Mutations in a minibinder against a nucleoside phosphorylase domain

This site asks a binder to solve two chemical problems at once: to cover the nonpolar patches of a helix face, and to supply hydrogen-bond partners for the backbone of a neighbouring threonine-rich loop. The target is a nucleoside phosphorylase domain-containing protein from a Gammaproteobacteria bacterium, and the binder has 63 residues. All structures and effects on binding here are a prediction model's estimates, presumably reasonable but not measured.

Target sequence: MKRSDQNETPFLIGVLGGTVTTEDTNHTKTAGSSATPFGEPSAALQNLDMGLANVAFMARHGHPHAIAPHDINYRANLWALYEASVSAIIAIYAVGAIRNDLVIGDIVIPDQIIDYTWGREGSFNAKLGLNHFDFSEPFNAVVRQHLISSAKESGHSVHTTATYGCTQGPRLETSAEIERLRRDGCDLVGMTAMPEAALARELNIPFGGICLIVNAAAGRSDGPIRHQEISLAVARNSANLLDIVGRAARALGDILG

Starting binder: MDKDIVVVPFKILDRPFIILKDGKFDMLYLVKKDEATDEDIKKAIEEFKKAIKESGGKYLSLF

Folding the sequences together gives this model.
């Protein structure tokens, strides 16, 4: 059931994710996404009903011409969400496992980031002015808390802490690179959490992440799972992750509005 | 073959969705009805194959 828009400012939650399509895919293929002062975003924002009427979805990799992690226009994507007046952002990530207790299909709500990327445009400072903002806690505590409580409500187990090691891509990491990340304190490896988290902080938008383990990181064991079973485990746990996101978006929309 | 595509229909609250996966390719399909039917699953599979082809077989990610 959709809410009336009669006398509401939208309590709009932003979601950064991958490819979403529907039987009306011609709508989602419209060229000329809203331009921003920082260029074009990866895709037009989609109004996605995840049990709430007001989720603004950004497909960070675009569609159909998929954008590699190092080529994403992160500033345009975050600015588009800002222009839509989202009250918070939930970012969805596929990651590899570094920490030994993480297995394929696990859902992880990270609390820290180490940035190994380079050459990505990571600030709006030319437009917003210089700000040496505090970034000690890169993920917002309220968004994190609602992701965790939504997982509990749904009955899906999650890991509630992890350090996301953000690498440049597009190639996967060498086993020596993963050993370096492990020694630095990384639990996960992915390619897209930075500069998303920093840009959200510059815009003063509460930002949280939720990760799905889709592989073991280089040089580490897949564990006992058979190769044929990996795709189903990932797909089923992707559904569990999206259930958590939908519940958290509803909860955040209720309190931040 | 279609048997190699993993298809997971599910709901978030009262909204049906379908996840499709084939190797490194994955996609979320939004069902506009209250329930996903076999016809919706067929459509989702067709759109998934079309999206893979349109991407040039390079990259299609749910995340």
């Amino acid at each position: 059931m959709k809410r009336s828009d009669q006398n509401e400012t939208p309590f709009l939650i932003g979601v950064l994710g991958g490819t979403v399509t529907t039987e009306d895919t011609n709508h989602t293929k419209t060229a000329g996404s809203s331009a921003t002062p920082f260029g074009e975003p990866s895709a037009a924002l989609q109004n996605l009903d995840m049990g709430l009427a007001n989720v603004a979805f950004m497909a960070r990799h675009g569609h159909p011409h998929a954008i590699a992690p190092h080529d994403i226009n992160y500033r345009a994507n975050l600015w588009a969400l800002y222009e839509a007046s989202v009250s918070a952002i939930i970012a969805i990530y596929a990651v590899g496992a570094i920490r030994n207790d993480l297995v394929i299909g696990d859902i992880v709500i990270p609390d820290q980031i180490i940035d190994y990327t380079w050459g990505r445009e990571g600030s709006f400072n030319a437009k917003l002015g210089l700000n040496h903002f505090d970034f000690s806690e890169p993920f917002n505590a309220v968004v994190r808390q609602h992701l965790i409580s939504s997982a509990k409500e749904s009955g899906h187990s999650v890991h509630t802490t992890a350090t996301y090691g953000c690498t440049q891509g597009p190639r996967l990491e060498t086993s020596a690179e993963i050993e370096r990340l492990r020694r630095d304190g990384c639990d996960l490896v992915g390619m897209t959490a930075m500069p998303e988290a920093a840009l959200a902080r510059e815009l003063n938008i509460p930002f949280g992440g939720i990760c799905l383990i889709v592989n073991a990181a280089a040089g580490r064991s897949d564990g006992p799972i058979r190769h044929q079973e990996i795709s189903l485990a990932v797909a089923r746990n992707s559904a569990n992750l999206l259930d958590i996101v939908g519940r958290a978006a509803r909860a955040l929309g209720d309190i931040l509005g | 073959m279609d048997k190699d595509i993993v298809v997971v229909p599910f709901k978030i609250l009262d909204r049906p969705f379908i996840i499709l996966k084939d190797g490194k390719f994955d996609m979320l399909y939004l069902v506009k009805k209250d329930e996903a039917t076999d016809e919706d699953i067929k459509k989702a599979i067709e759109e998934f194959k079309k999206a893979i082809k349109e991407s040039g077989g390079k990259y299609l990610s749910l995340f």

In the starting design, which is the first lead, binder strands 1 and 2 lie against the target helix around A235 to L242. Strand 3 and the C-terminal loop pair with the target loop that begins at G18.

1. For the K21V variant, the predicted strength of binding shrinks sharply. In strand 2, K21 rests against S231, V234 and A235 of the target helix, whereas the valine variant cannot be placed reliably on the target. Valine may be too short to replace the long aliphatic stem of lysine.

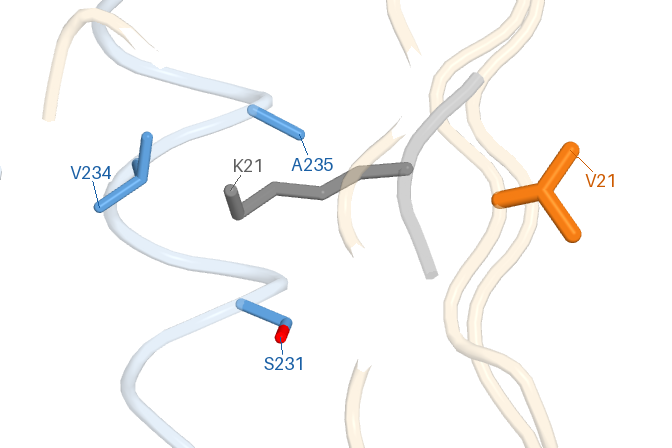
K21V beside target S231, V234 and A235, with the old side chain gray, the new one orange and target residues blue. Dashes in these pictures mark polar contacts in a single prediction; the description keeps to bonds found in a majority of the models.

2. If D14W is applied to the binder, binding is expected to go down steeply. D14 sits in the loop between strands 1 and 2 without a lasting target contact, yet tryptophan leaves the binding mode uncertain. Contacts do not explain this, though aspartate may support the shape of the turn.

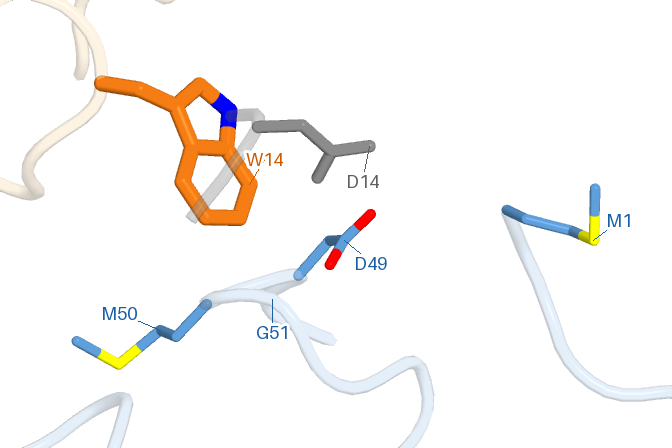
D14W with target M1, D49, M50 and G51.

3. The thing to know about S61Y is that it greatly weakens the modelled interaction with the target. S61, in the C-terminal loop, hydrogen-bonds through its backbone to target T19. No dependable complex emerges with tyrosine, perhaps because the ring cannot fit where the two backbones meet.

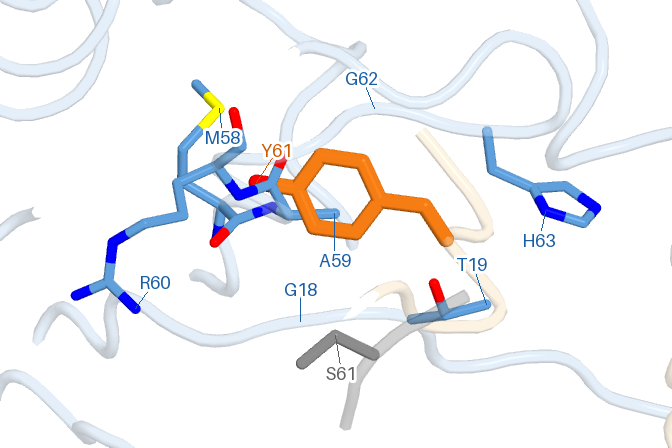
S61Y among target G18, T19, M58, R60 and H63.

4. Under Y59L, the computed affinity moves far downward. Y59, in the same loop, hydrogen-bonds to target H61 and lies against both H61 and A66. Leucine has neither the ring nor the hydroxyl, which may be why this variant has no well-defined position on the target.

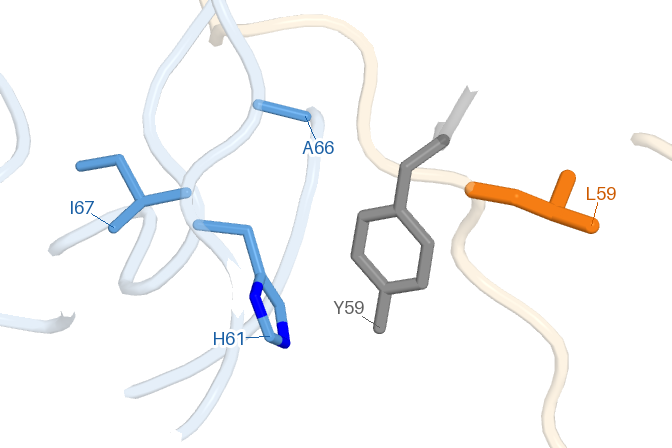
Y59L near target H61, A66 and I67.

5. For the E47M variant, the predicted strength of binding persists at about the same level. E47 in binder helix 1 touches target T25, while methionine only grazes target E23. Binder I12 and L13 also lose contact with target G246 and G51, respectively. These contacts appear to matter little, and the starting design remains the current lead.

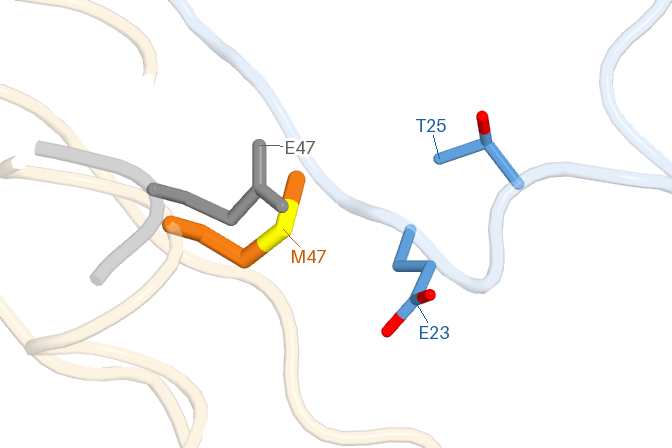
E47M with target E23 and T25.

6. If Y29N is applied, binding is predicted to go down markedly. Y29 in strand 3 stretches along target T21, T22 and E23 and hydrogen-bonds to the E23 backbone. With asparagine the complex becomes uncertain, suggesting that a short polar group cannot replace the reach and surface of tyrosine.

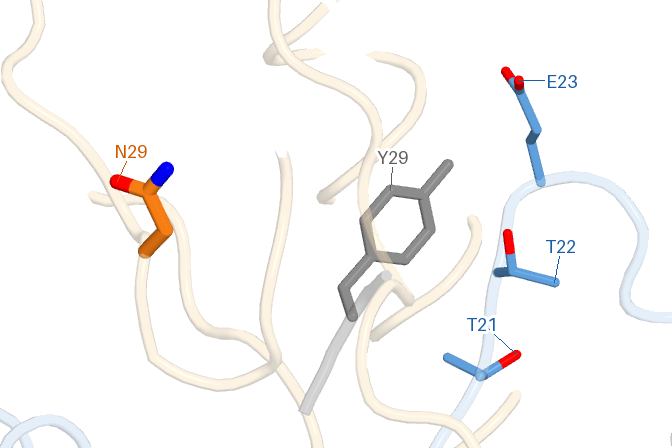
Y29N alongside target T21, T22 and E23.

7. The thing to know about L30Q is that it greatly strengthens the predicted interaction. In strand 3, both side chains contact target T22 and L48, and the backbone pairing with target T21 holds. Glutamine adds a hydrogen bond to the backbone of target D49, and its own backbone bonds to target E23 in place of T22. Binder L13 also gains contact with target R247 and R250. The amide probably helps by satisfying a polar group that leucine cannot. This variant becomes the current lead.

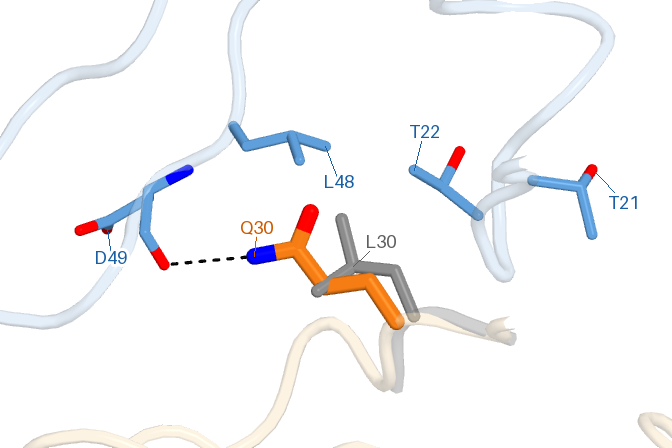
L30Q with target T21, T22, L48 and D49.

8. Under L28Y, the modelled affinity moves far below that of the current lead. L28 in strand 3 pairs with the backbone of target T19 and T21, while its side chain meets target V20 and L242. Tyrosine yields no trustworthy placement and is probably too large or too polar for this space.

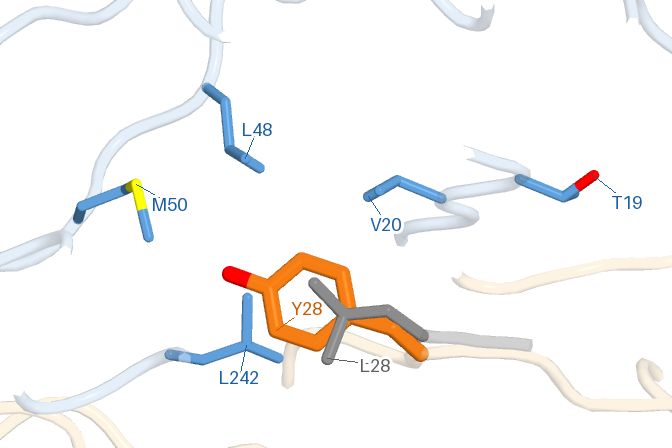
L28Y among target T19, V20, L48, M50 and L242.

9. For the F10T variant, the computed strength of binding stays about the same. F10 in strand 1 covers target A239 and L242, whereas threonine reaches only A239, and a few contacts shift elsewhere. The ring seems dispensable in this background, where binder I19 also touches L242. The mutation is not carried forward.

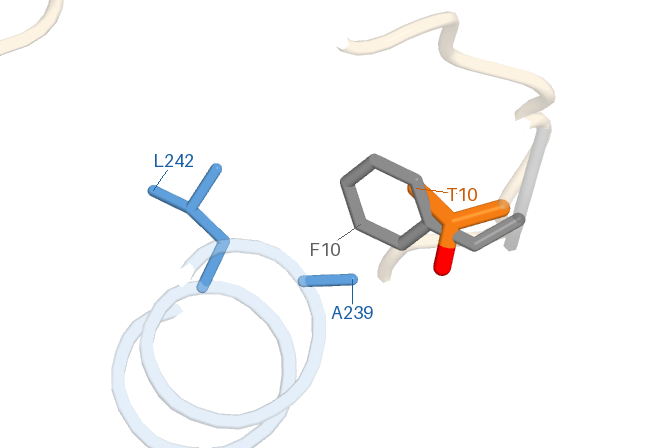
F10T facing target A239 and L242.

10. If I19V is applied, binding is expected to go up. I19 in strand 2 contacts target A235, S238, A239 and L242, and valine keeps all but L242. Elsewhere, binder Y59 regains its hydrogen bond to target H61, while Q30 loses its backbone bond to target E23 and L62 its contact with target L242. The smaller side chain may let the sheet settle better against the helix. The current lead now carries L30Q/I19V.

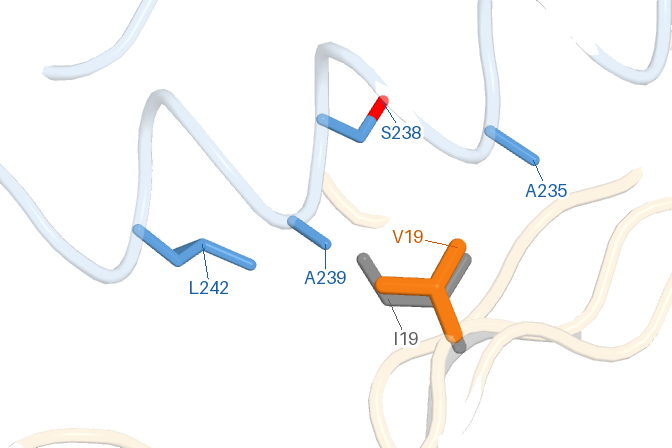
I19V facing target A235, S238, A239 and L242.

11. The thing to know about L60N is that it severely weakens the computed interaction. L60 in the C-terminal loop leans on target T19, but asparagine finds no consistent partner. Contacts rearrange at binder L13, Q30 and F63, with both gains and losses. Nonpolar cover for T19 may help to hold the adjacent backbone pairing.

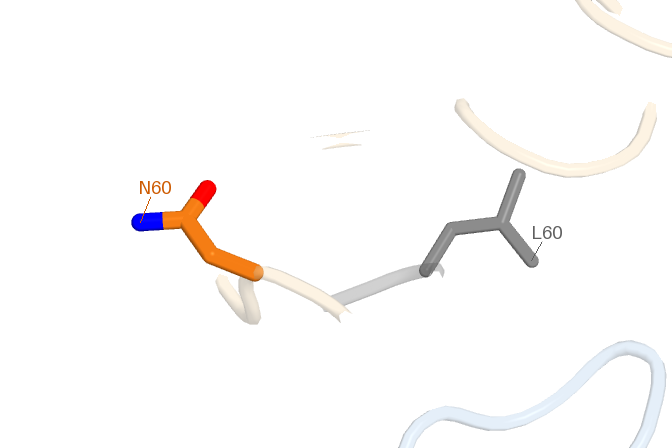
L60N, with no target residue near enough to be drawn.

12. Under Y59L, now made in the L30Q/I19V background, predicted affinity again moves far downward. Tyrosine still hydrogen-bonds to target H61 and touches A66 in the current lead, and leucine again leaves the docking unresolved. The repeat suggests that the preference for tyrosine holds across both backgrounds.

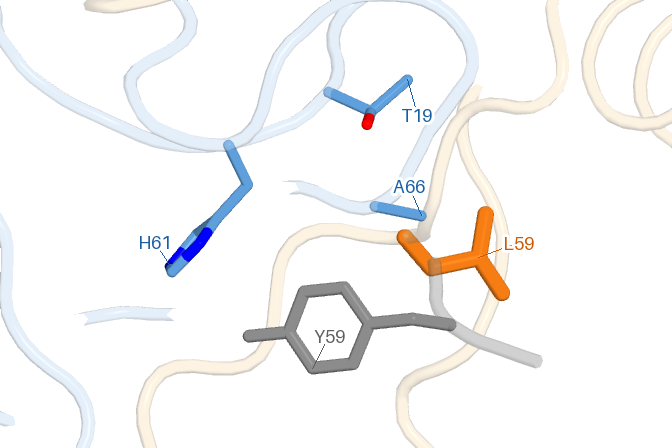
Y59L near target T19, H61 and A66.

13. For the F10V variant, the modelled strength of binding shrinks greatly. Like threonine, valine keeps target A239 and loses L242. Binder V19 also loses target S238, and L13 replaces I12 against target G246. Losing the ring cannot be the whole reason, since F10T is tolerated. Position 19 no longer reaches L242, so shortening both residues may be too much, but these variants do not separate that effect from the difference between valine and threonine.

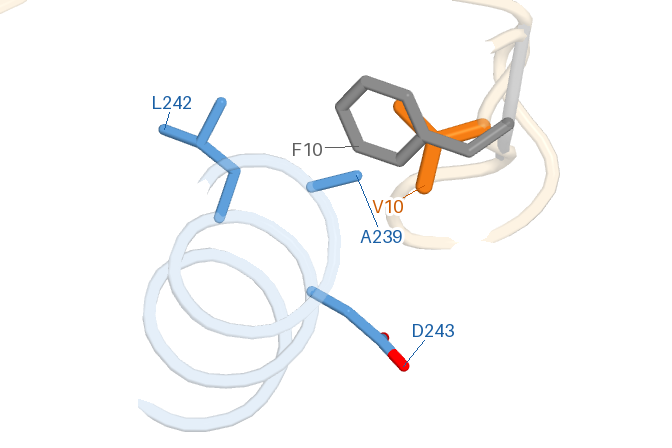
F10V with target A239, L242 and D243.

14. If R15S is applied, binding is predicted to drop sharply. R15 in strand 2 forms a salt bridge with target D49 and lies along D49, M50 and G51. Serine lacks both the charge and the length, a plausible reason why no convincing complex is found.

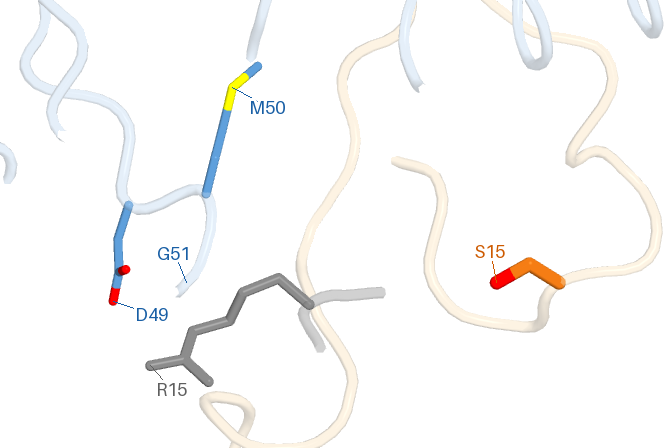
R15S beside target D49, M50 and G51.

15. The thing to know about L28I is that it weakens the predicted interaction by a wide margin. Isoleucine retains the backbone bonds to target T19 and T21 and the contacts with V20 and L242, so local contacts do not explain the result. Farther away, binder K21 loses target A235, and Y59 lets go of target H61, which gains a bond from the F63 backbone. Branching close to the backbone may shift strand 3.

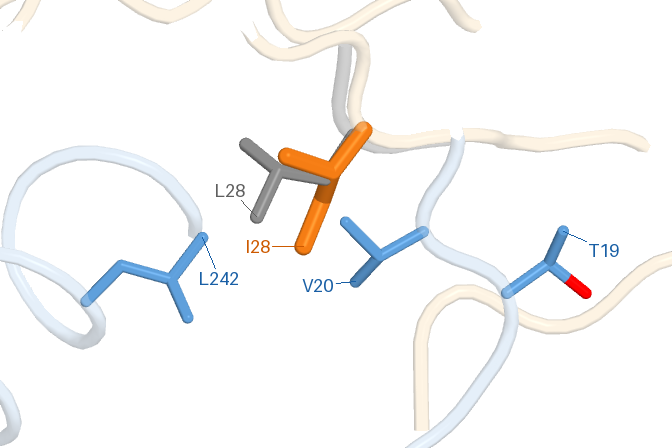
L28I with target T19, V20 and L242.

16. Under D14L, the expected affinity moves steeply downward. D14 still has no stable target partner, and leucine, like tryptophan, gives no reliable binding mode. Contacts again offer no explanation, but both results fit a loop that needs a small polar residue.

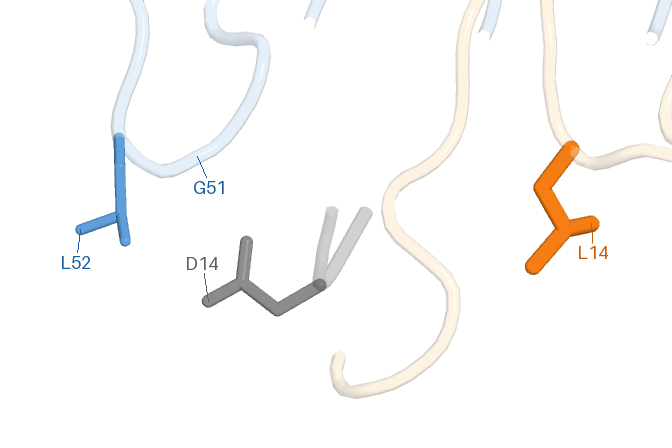
D14L near target G51 and L52.

The best design overall is L30Q/I19V, which has a confidently modelled interface and is predicted to bind far better than the starting design.

Final binder: MDKDIVVVPFKILDRPFIVLKDGKFDMLYQVKKDEATDEDIKKAIEEFKKAIKESGGKYLSLF

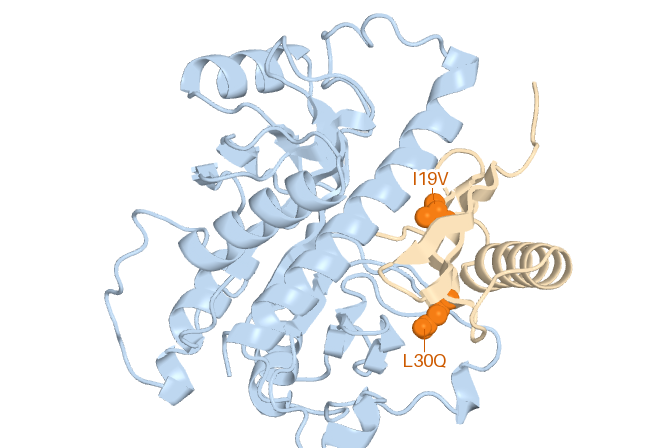
The final complex, with the target pale blue, the binder pale orange and the changed side chains, V19 and Q30, as orange spheres.

The predictions favor a binder that pairs its backbone with target G18, T19 and T21 through positions 28, 30, 61 and 62. Along this edge they prefer leucine at 28 and 60, tyrosine at 29 and 59, a small serine at 61, and glutamine at 30 to reach the backbone of target D49. Binder R15 complements the charge of that same aspartate.

Against the target helix, they favor a compact valine at binder position 19, the long lysine at 21 and, alongside V19, phenylalanine at 10. Binder V6, V8, I12 and F63 add nonpolar contacts, although no variant tests them. The changes to avoid, on these predictions, are bulky rings at 28 or 61, isoleucine at 28, shorter side chains at 15, 21, 29 or 59, asparagine at 60, and large hydrophobic residues in place of D14.